A phenylalanine on a strand of FliW, the flagellar assembly factor of Campylobacter jejuni, lay at the heart of the target site, among aliphatic side chains and a rim of charged ones. An 89-residue minibinder was modelled against it. Every structure and every effect on binding described here was computed, not measured.

Target sequence: MTLAVKCPILGFEETKNMEFSTIDEVFVRLKSLDGKDFSFVLINPYLIRPDYEFDIPTYYQELLSLTPESNMKIFNIVAIAKSIEESTVNFLAPVVINLDNNTMVQVILDTVNYPDFFQADQIANYIKK

Starting binder: ERPKYTVELDKDGNMTIYRNGEVYQEATKDQRDQIEIVDDLLFIAIVRLLLVAKRTGETVIVEADDDEIIVRDADGNEYDAVFEKLDNQ

Predicted complex (target, then binder):
């Protein structure tokens, strides 16, 4: 399905439309449909960090036309490196999707309010025993 | 053609990766975070295997090709991403 990008994605500001596809309940893909040619692999944060939560700033809620009844999804971009140990998840800039109107944004959270949310947090810290 | 992976985790936590039916990489429990990731399908397969094993305590096998990922235990029971056995033996 096609999602409208309602706020510029950092480093990919010319992309206005992305193709969303589900791999499974853990991983999804976003592929650019315009601007630069790129794709993201994203992870469902609940399955690796169940205490992950944040308030979506009102600006982003308005861009997405979010209501309490919206079918909203949250995913985090995975930077896949040459090993699991080097691979990271961006917990500071979650992707929020409104599936009722097929819109999306990357929310940039404030580190003062979320000091334990890191842009490049090693995924291995969340999958090891 | 895209590769097909089978990723196995034994009872000691040691991992074996098959690519297109042949042994491709092996790692002990302490080294499996250092396995070389050559594409996103392998990354996803390894993470799915490790998450299911962590949550269930089961020895598991992941088969991954194209867009299909199947997680099984040694008895052939399939698991979904929320770590429940599927009713489809």
């Amino acid at each position: 399905m096609t999602l409208a990008v309602k706020c510029p994605i950092l480093g990919f500001e010319e992309t206005k439309n992305m193709e969303f596809s589900t791999i499974d309940e853990v991983f999804v893909r976003l592929k650019s449909l315009d601007g630069k040619d790129f794709s993201f692999v994203l992870i469902n944060p609940y399955l690796i960090r169940p205490d992950y939560e944040f308030d979506i700033p009102t600006y982003y809620q308005e861009l997405l036309s979010l209501t309490p009844e919206s079918n909203m999804k949250i995913f985090n971009i995975v930077a896949i490196a040459k090993s699991i140990e080097e691979s990271t998840v961006n917990f500071l800039a979650p992707v929020v999707i409104n599936l009722d109107n097929n819109t999306m944004v990357q929310v940039i959270l404030d580190t003062v309010n979320y000091p334990d949310f890191f842009q490049a947090d090693q995924i291995a810290n969340y999958i090891k025993k | 053609e895209r590769p097909k992976y089978t990723v196995e985790l034994d009872k000691d936590g040691n991992m074996t990766i098959y690519r297109n039916g042949e042994v491709y990489q092996e790692a002990t429990k302490d080294q499996r975070d250092q396995i070389e990731i050559v594409d996103d399908l392998l990354f996803i397969a390894i993470v799915r295997l490790l998450l299911v094993a962590k949550r269930t305590g089961e020895t598991v096998i992941v088969e991954a090709d194209d867009d299909e990922i199947i997680v099984r235990d040694a008895d052939g029971n399939e698991y979904d991403a929320v770590f429940e056995k599927l009713d489809n033996q």

The binder's second helix laid F43, I44 and V47 against that phenylalanine, target F27. On the same helix, D40 and R48 formed salt bridges with target R29 and D24, respectively. Binder D33 and I37 made backbone hydrogen bonds to the target stretch from K82 to E85. Each trial mutated the current lead, initially this starting design, and was compared with it.

## Trial 1: R55I and A81Q

Let's talk about R55I with A81Q. The pair was not predicted to change binding. Binder position 55, on the second helix, had no lasting target contact as either residue. In a binder loop, A81 had touched target E25 and hydrogen-bonded to it through the backbone, and glutamine did neither. Binder F83 picked up contacts with target E25 and V26, which may have compensated.

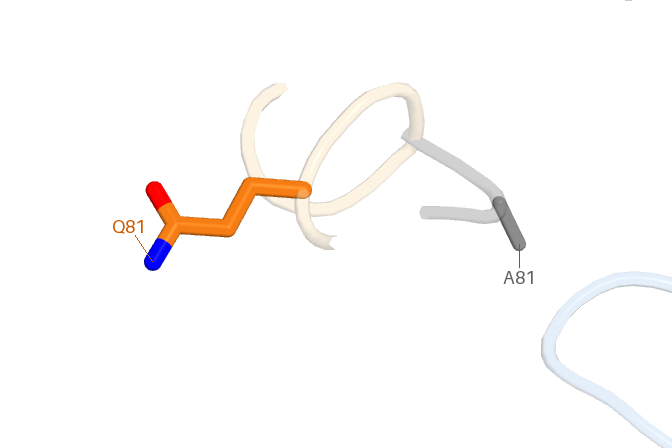
A81Q, with the old binder laid onto the new pose and no target residue near enough to draw; close-ups show old side chains in gray, new ones in orange and target residues in blue. Dashes in these pictures mark polar contacts in a single prediction; some don't hold up in repeat predictions, and the text doesn't count them.

## Trial 2: R55K and F83L

The complex bearing R55K and F83L was predicted to be about as tight as the current lead's. Lysine kept the positive charge at binder position 55 and likewise stayed clear of the target. Leucine lost the contact that the binder's loop residue F83 had made with target L47, suggesting that it contributed little.

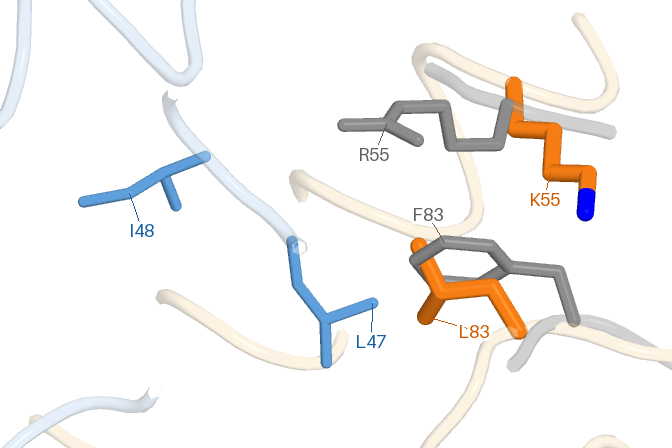
F83L and R55K, shown with target L47 and I48.

## Trial 3: I37Q, F43V and V47L

When I37Q, F43V and V47L were introduced, the predicted complex was far weaker, and the binder could not be placed reliably. Binder I37 had rested along target K82, S83 and I84. F43 had filled a hollow lined by target F27, V78, I80, I84, S87 and I123, while V47 had met F27, I123 and I127. Making one side chain polar, shrinking another and enlarging the last probably spoiled this close fit, though their shares could not be separated.

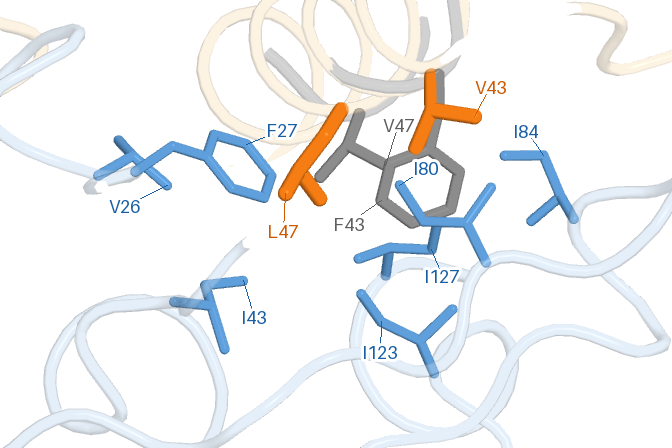
F43V and V47L, with the variant laid onto the earlier pose, beside target V26, F27, I43, I80, I84, I123 and I127.

## Trial 4: E36Y and F83V

Next came E36Y with F83V, which left predicted binding essentially unchanged. The binder's loop residue E36 had only grazed target K82, whereas tyrosine lay against it, as aromatic rings often do along lysine chains. Valine at binder position 83 lost target L47, just as leucine had. These peripheral changes were apparently small or cancelled out.

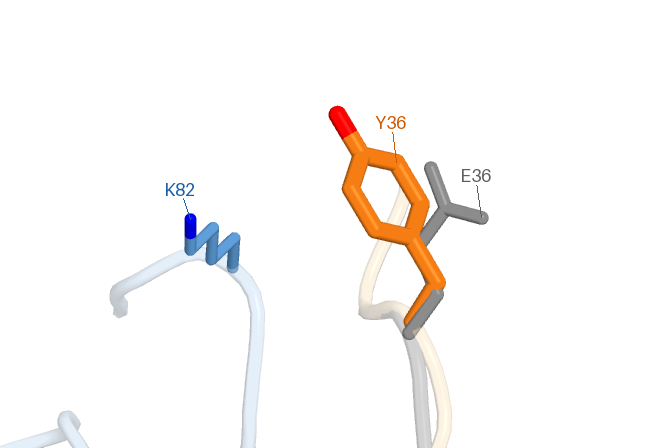
E36Y, shown with target K82.

## Trial 5: Q34L and D80I

With Q34L and D80I, the complex was expected to be looser than with the current lead. In the binder's first helix, Q34 had brushed target S83 and E85, and leucine pressed more closely on E85. Isoleucine removed the binder's D80 loop charge from the vicinity of the similarly charged target E25. The contacts did not explain the decline, although greasy side chains may have suited these polar surroundings poorly.

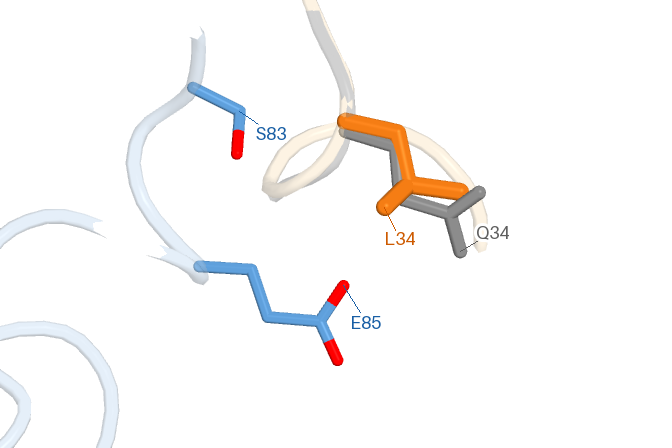
Q34L, shown with target S83 and E85.

## Trial 6: F43L, I46F and D80S

When F43L, I46F and D80S were introduced, the modelled complex was much weaker. Leucine at binder position 43 retained target F27, I80 and I84 but no longer reached V78, S87 or I123. Phenylalanine at 46, on the same helix, kept target I84 and added I127, while serine at 80 only skimmed target E25. Binder K54 also lost its hydrogen bond to the backbone of target Y126. An underfilled hollow was a plausible cause, but the new ring at 46 could also have disturbed the helix's seating.

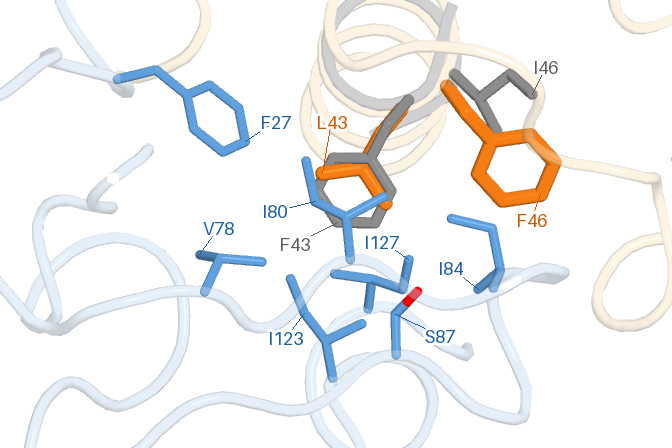
F43L and I46F, shown with target F27, V78, I80, I84, S87, I123 and I127.

## Trial 7: D33V and D40F

Consider D33V with D40F, a pair predicted to hurt binding. Valine at binder position 33 preserved the backbone hydrogen bonds to target I84 and E85 but gave up the salt bridge with K128. Phenylalanine at 40 lost the salt bridge with target R29 and made only glancing contact with I23, V41 and I80. Binder F43 also drew away from target I123. Charge pairs had been traded for little new packing, which may account for the loss.

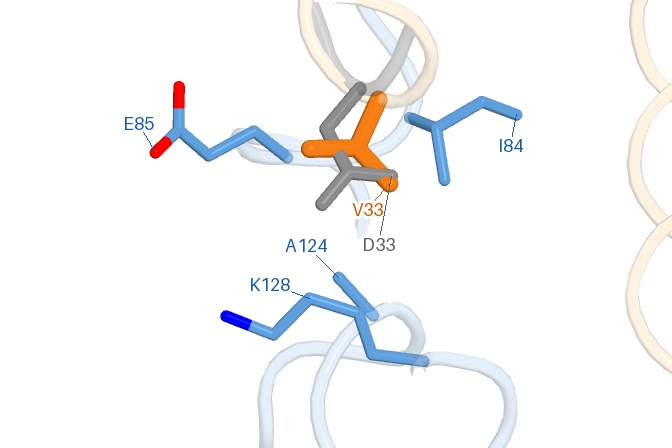
D33V, shown with target I84, E85, A124 and K128.

## Trial 8: Q34N and D80E

The binder bearing Q34N and D80E was predicted to hold the target much as the current lead did. Asparagine still lightly touched target S83 and E85, and glutamate still put a negative charge near target E25. Both mutations altered length while preserving chemistry, which these positions seemed to accept more readily than the hydrophobic pair of trial 5.

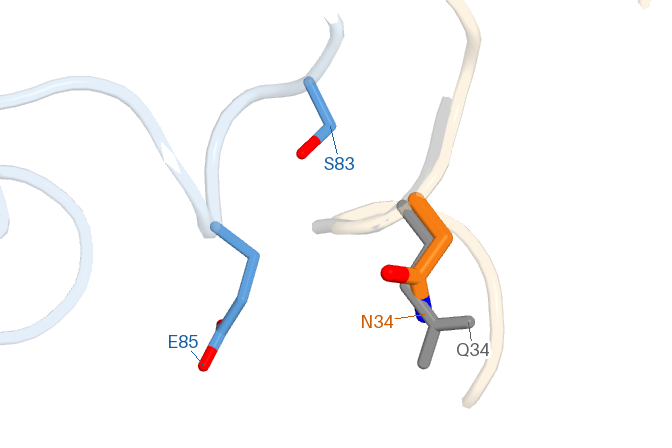
Q34N, shown with target S83 and E85.

## Trial 9: I35V, F43I and A81S

With I35V, F43I and A81S in place, the computed complex was weaker. Valine in the binder's loop stayed at the fringe of target K82, S83 and I84, as I35 had, and serine at 81 still hydrogen-bonded to target E25. The clearest change was at binder position 43, where isoleucine kept target I80 and I84 but lost F27, V78, S87 and I123. A short, branched side chain probably could not span the space that the ring had occupied.

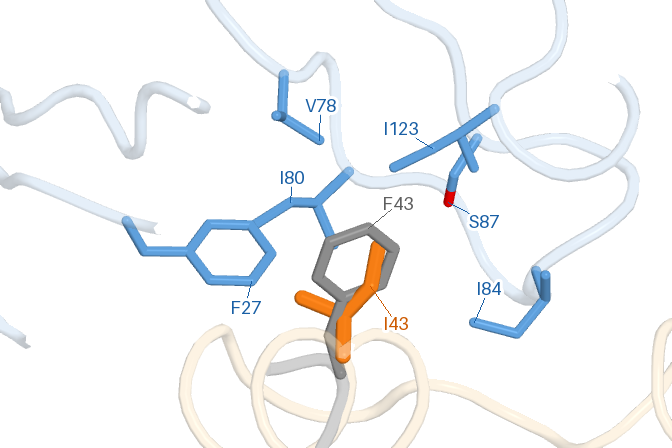
F43I, shown with target F27, V78, I80, I84, S87 and I123.

## Trial 10: D33G and R55K

Let's turn to D33G with R55K, which made no clear difference to predicted binding. Binder K55 again stayed off the target. Glycine at 33 gave up the packing against target E85 and K128 and the K128 salt bridge, yet kept the backbone hydrogen bonds to I84 and E85. That salt bridge therefore looked dispensable, which shifted suspicion for trial 7 toward D40F.

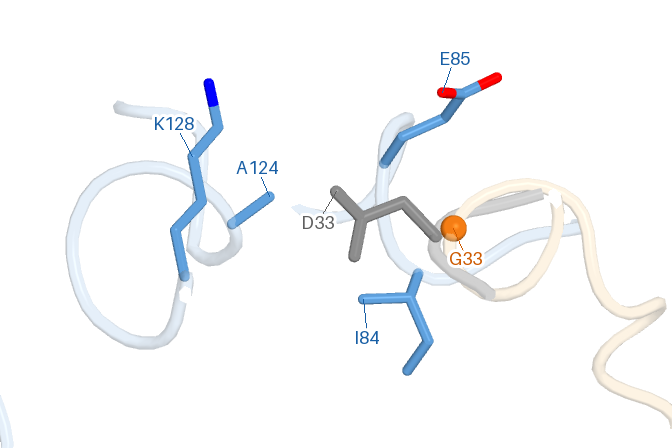
D33G, shown with target I84, E85, A124 and K128.

## Trial 11: L51Q and A81G

The complex with L51Q and A81G was computed to be no tighter or looser than the current lead's. On the binder's second helix, L51 had leaned on target I48 and I127, and glutamine replaced this with a hydrogen bond to the backbone of target L47. Glycine at 81 kept the backbone bond to target E25, though binder D33 lost its own to E85. Position 51 seemed open enough to take a polar group that found a partner.

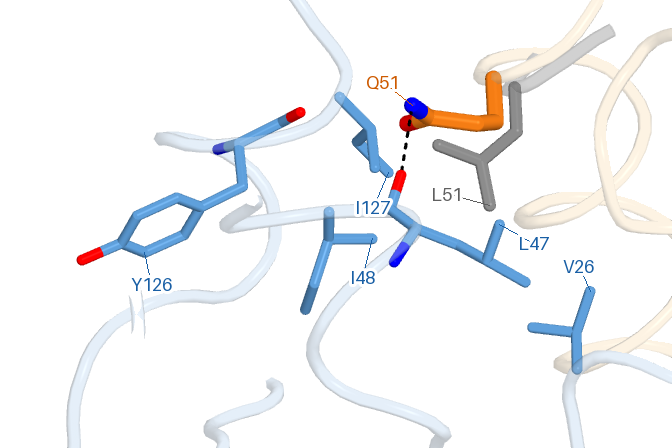
L51Q, shown with target V26, L47, I48, Y126 and I127.

## Trial 12: E36D, F43N and A81E

When E36D, F43N and A81E were combined, predicted binding fell sharply and no trustworthy pose emerged. Binder E36 had made only a marginal contact with target K82, but A81E added an acid where alanine had touched target E25. F43N offered a small polar amide to a largely hydrophobic hollow. Given the earlier results at position 43, it was the likeliest cause, with repulsion at 81 a possible contributor.

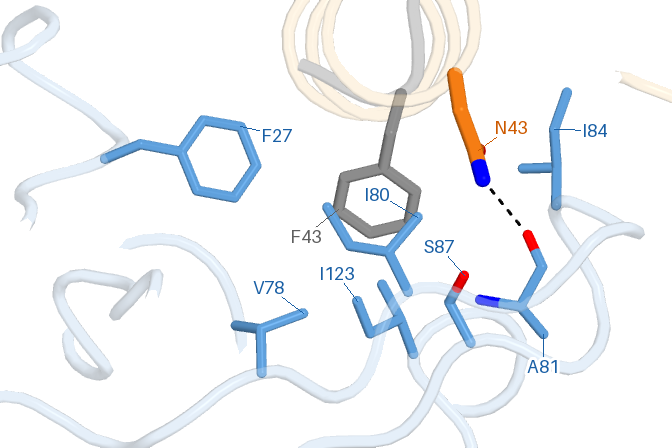
F43N, shown with target F27, V78, I80, A81, I84, S87 and I123.

## Trial 13: I37Q and D40L

Now take I37Q with D40L, which was predicted to hurt binding badly. Glutamine at binder position 37 kept the backbone bond to target K82 and added a hydrogen bond to the backbone of target A81, but lost the hydrophobic contact with I84. Leucine at 40 touched target V41 at the price of the R29 salt bridge. As in trial 7, binder F43 lost target I123, hinting that D40 helped seat the helix, although I37Q could have been equally responsible for the outcome.

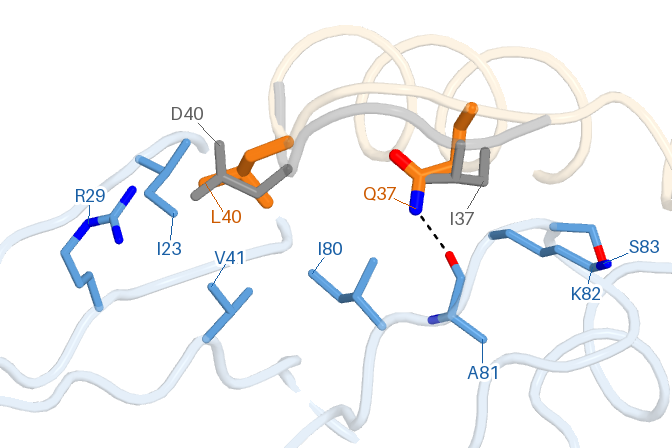
I37Q and D40L, shown with target I23, R29, V41, I80, A81, K82 and S83.

## Trial 14: D33Y and L86I

The complex bearing D33Y and L86I was predicted to be tighter than with the current lead. Tyrosine at binder position 33 kept the backbone bonds to target I84 and E85 and, in place of the salt bridge, lay against I84 and K128. Binder Q34 gained a hydrogen bond to target E85. Loop position 86 had no persistent target contact before or after, so the ring's broad surface was the more plausible source of the gain, though it was not tested alone. Both mutations were carried forward in the new lead.

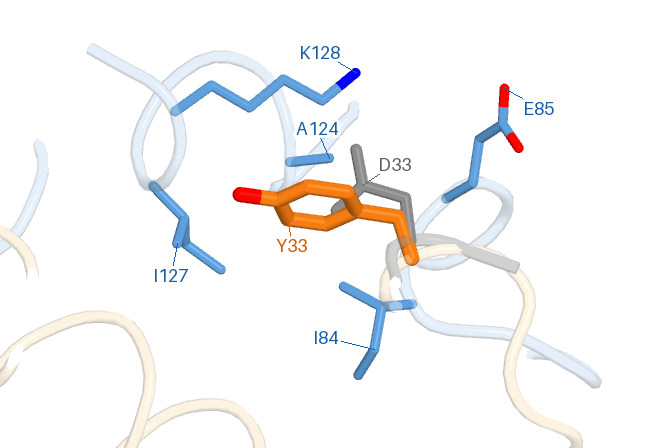
D33Y, shown with target I84, E85, A124, I127 and K128.

## Trial 15: R2Q and R48E

When R2Q and R48E were introduced, the modelled complex was far weaker and the binder shifted. Glutamine removed a positive binder charge from near target R29, which would ordinarily be harmless. Binder R48, however, had formed a salt bridge with target D24 and lain across V26 and F27, and glutamate kept none of this. Binder Y33 and Q34 also lost their hydrogen bonds to the target. Reversing the charge beside the acidic target loop probably dislodged the binder.

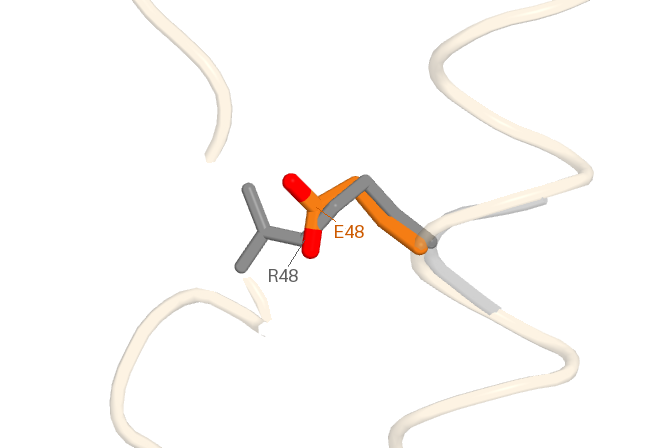
R48E, with the old binder laid onto the new pose and no target residue near enough to draw.

## Trial 16: I44W, L51I and F83Y

Let's look at I44W, L51I and F83Y, which together were predicted to weaken binding greatly. Tryptophan at binder position 44 kept target F27 and also reached I23 and V41. Isoleucine at 51 held target I48 but lost I127, and tyrosine at 83 met target V26, where phenylalanine had grazed L47. Binder Y33 lost target I84, and binder D40 lost V41. Since positions 51 and 83 had tolerated other changes, the bulky tryptophan may have wedged the surfaces apart.

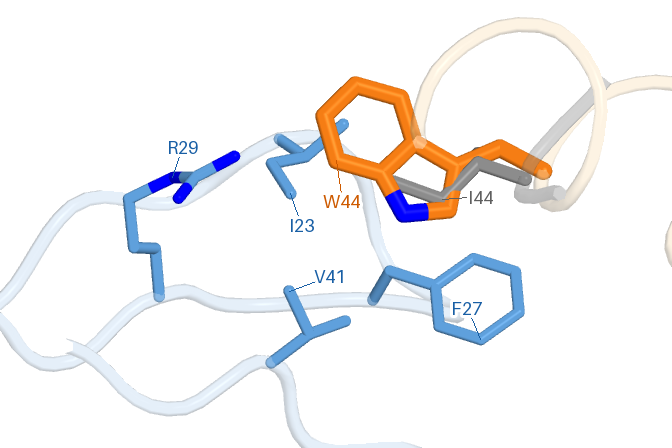
I44W, shown with target I23, F27, R29 and V41.

## Trial 17: F43N and I44N

With F43N and I44N, the complex was expected to be far looser than with the current lead, and no dependable pose was found. Both binder residues had covered target F27, with F43 also filling the adjoining hollow. Burying asparagines there would strip their amides of water while offering few hydrogen-bond partners, a likely reason for the result.

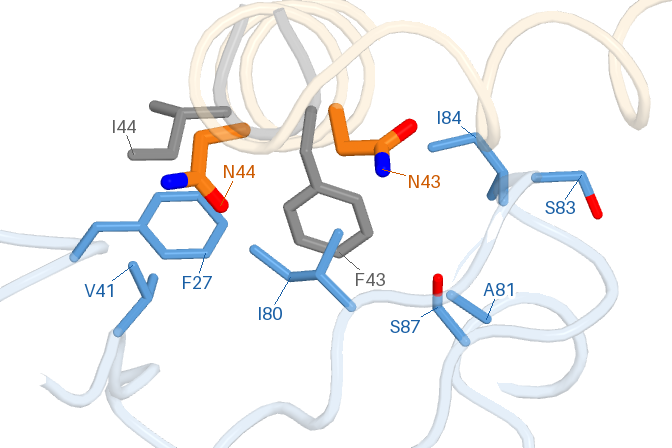
F43N and I44N, with the variant laid onto the earlier pose, beside target F27, V41, I80, A81, S83, I84 and S87.

## Trial 18: I35V, E36K and N77I

When I35V, E36K and N77I were introduced, the predicted complex was tighter. All lay in binder loops. V35 skimmed target K82, S83 and I84 as isoleucine had, K36 grazed target K82 as glutamate had, and position 77 remained away from the target. The contacts did not explain the gain, and no single mutation could be credited. All three were kept.

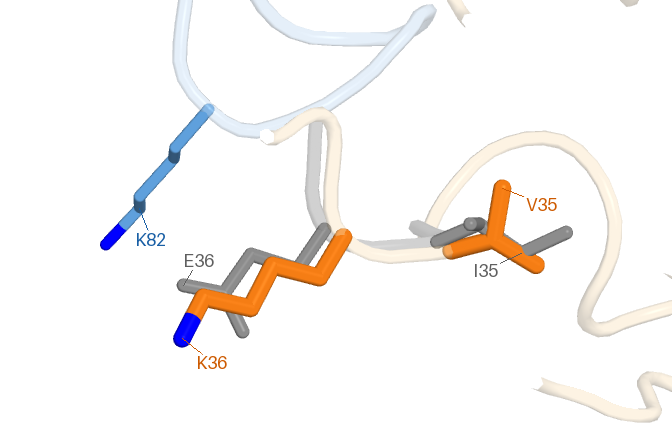
I35V and E36K, shown with target K82.

## The final design

The best design overall came from trial 18 and carried D33Y, I35V, E36K, N77I and L86I. It was predicted to bind better than the starting design, with a confidently modelled interface.

Final binder: ERPKYTVELDKDGNMTIYRNGEVYQEATKDQRYQVKIVDDLLFIAIVRLLLVAKRTGETVIVEADDDEIIVRDADGIEYDAVFEKIDNQ

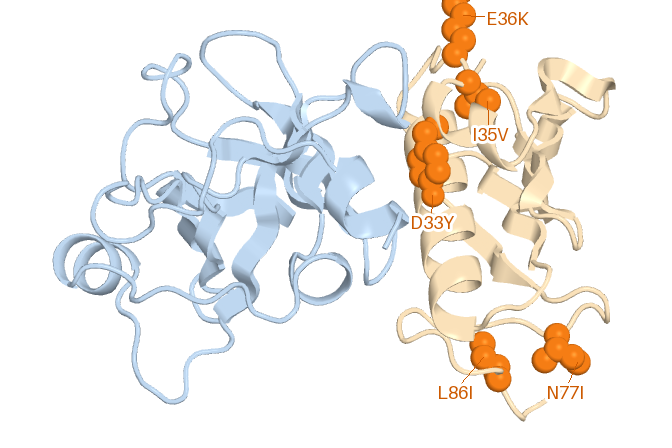
The whole final complex, with the target in pale blue, the binder in pale orange and side chains that differ from the start as orange spheres.

## What the target wanted

The predictions favored a snug hydrophobic helix face over target F27, I84, I123 and I127. Its centerpiece was phenylalanine at binder position 43, and every variant with a smaller or polar residue there fared worse. Moderately sized aliphatic residues surrounded it: I37, I44, I46 and V47. Variants that enlarged these or made them polar were disfavored, although every trial combined mutations, so individual roles remained inferences.

At the rim, the predictions favored an acid at binder position 40 facing target R29 and arginine at 48 facing target D24. Hydrophobic replacements for the former and charge reversal at the latter were changes to avoid. The best designs also kept backbone hydrogen bonds from binder positions 33 and 37 to target K82, I84 and E85, with tyrosine at 33 and a polar residue at 34. Binder positions 36, 51, 55, 81 and 83 allowed more variety, and extra contacts brought no predicted benefit when they came at the expense of the hydrophobic center or its flanking charge pairs.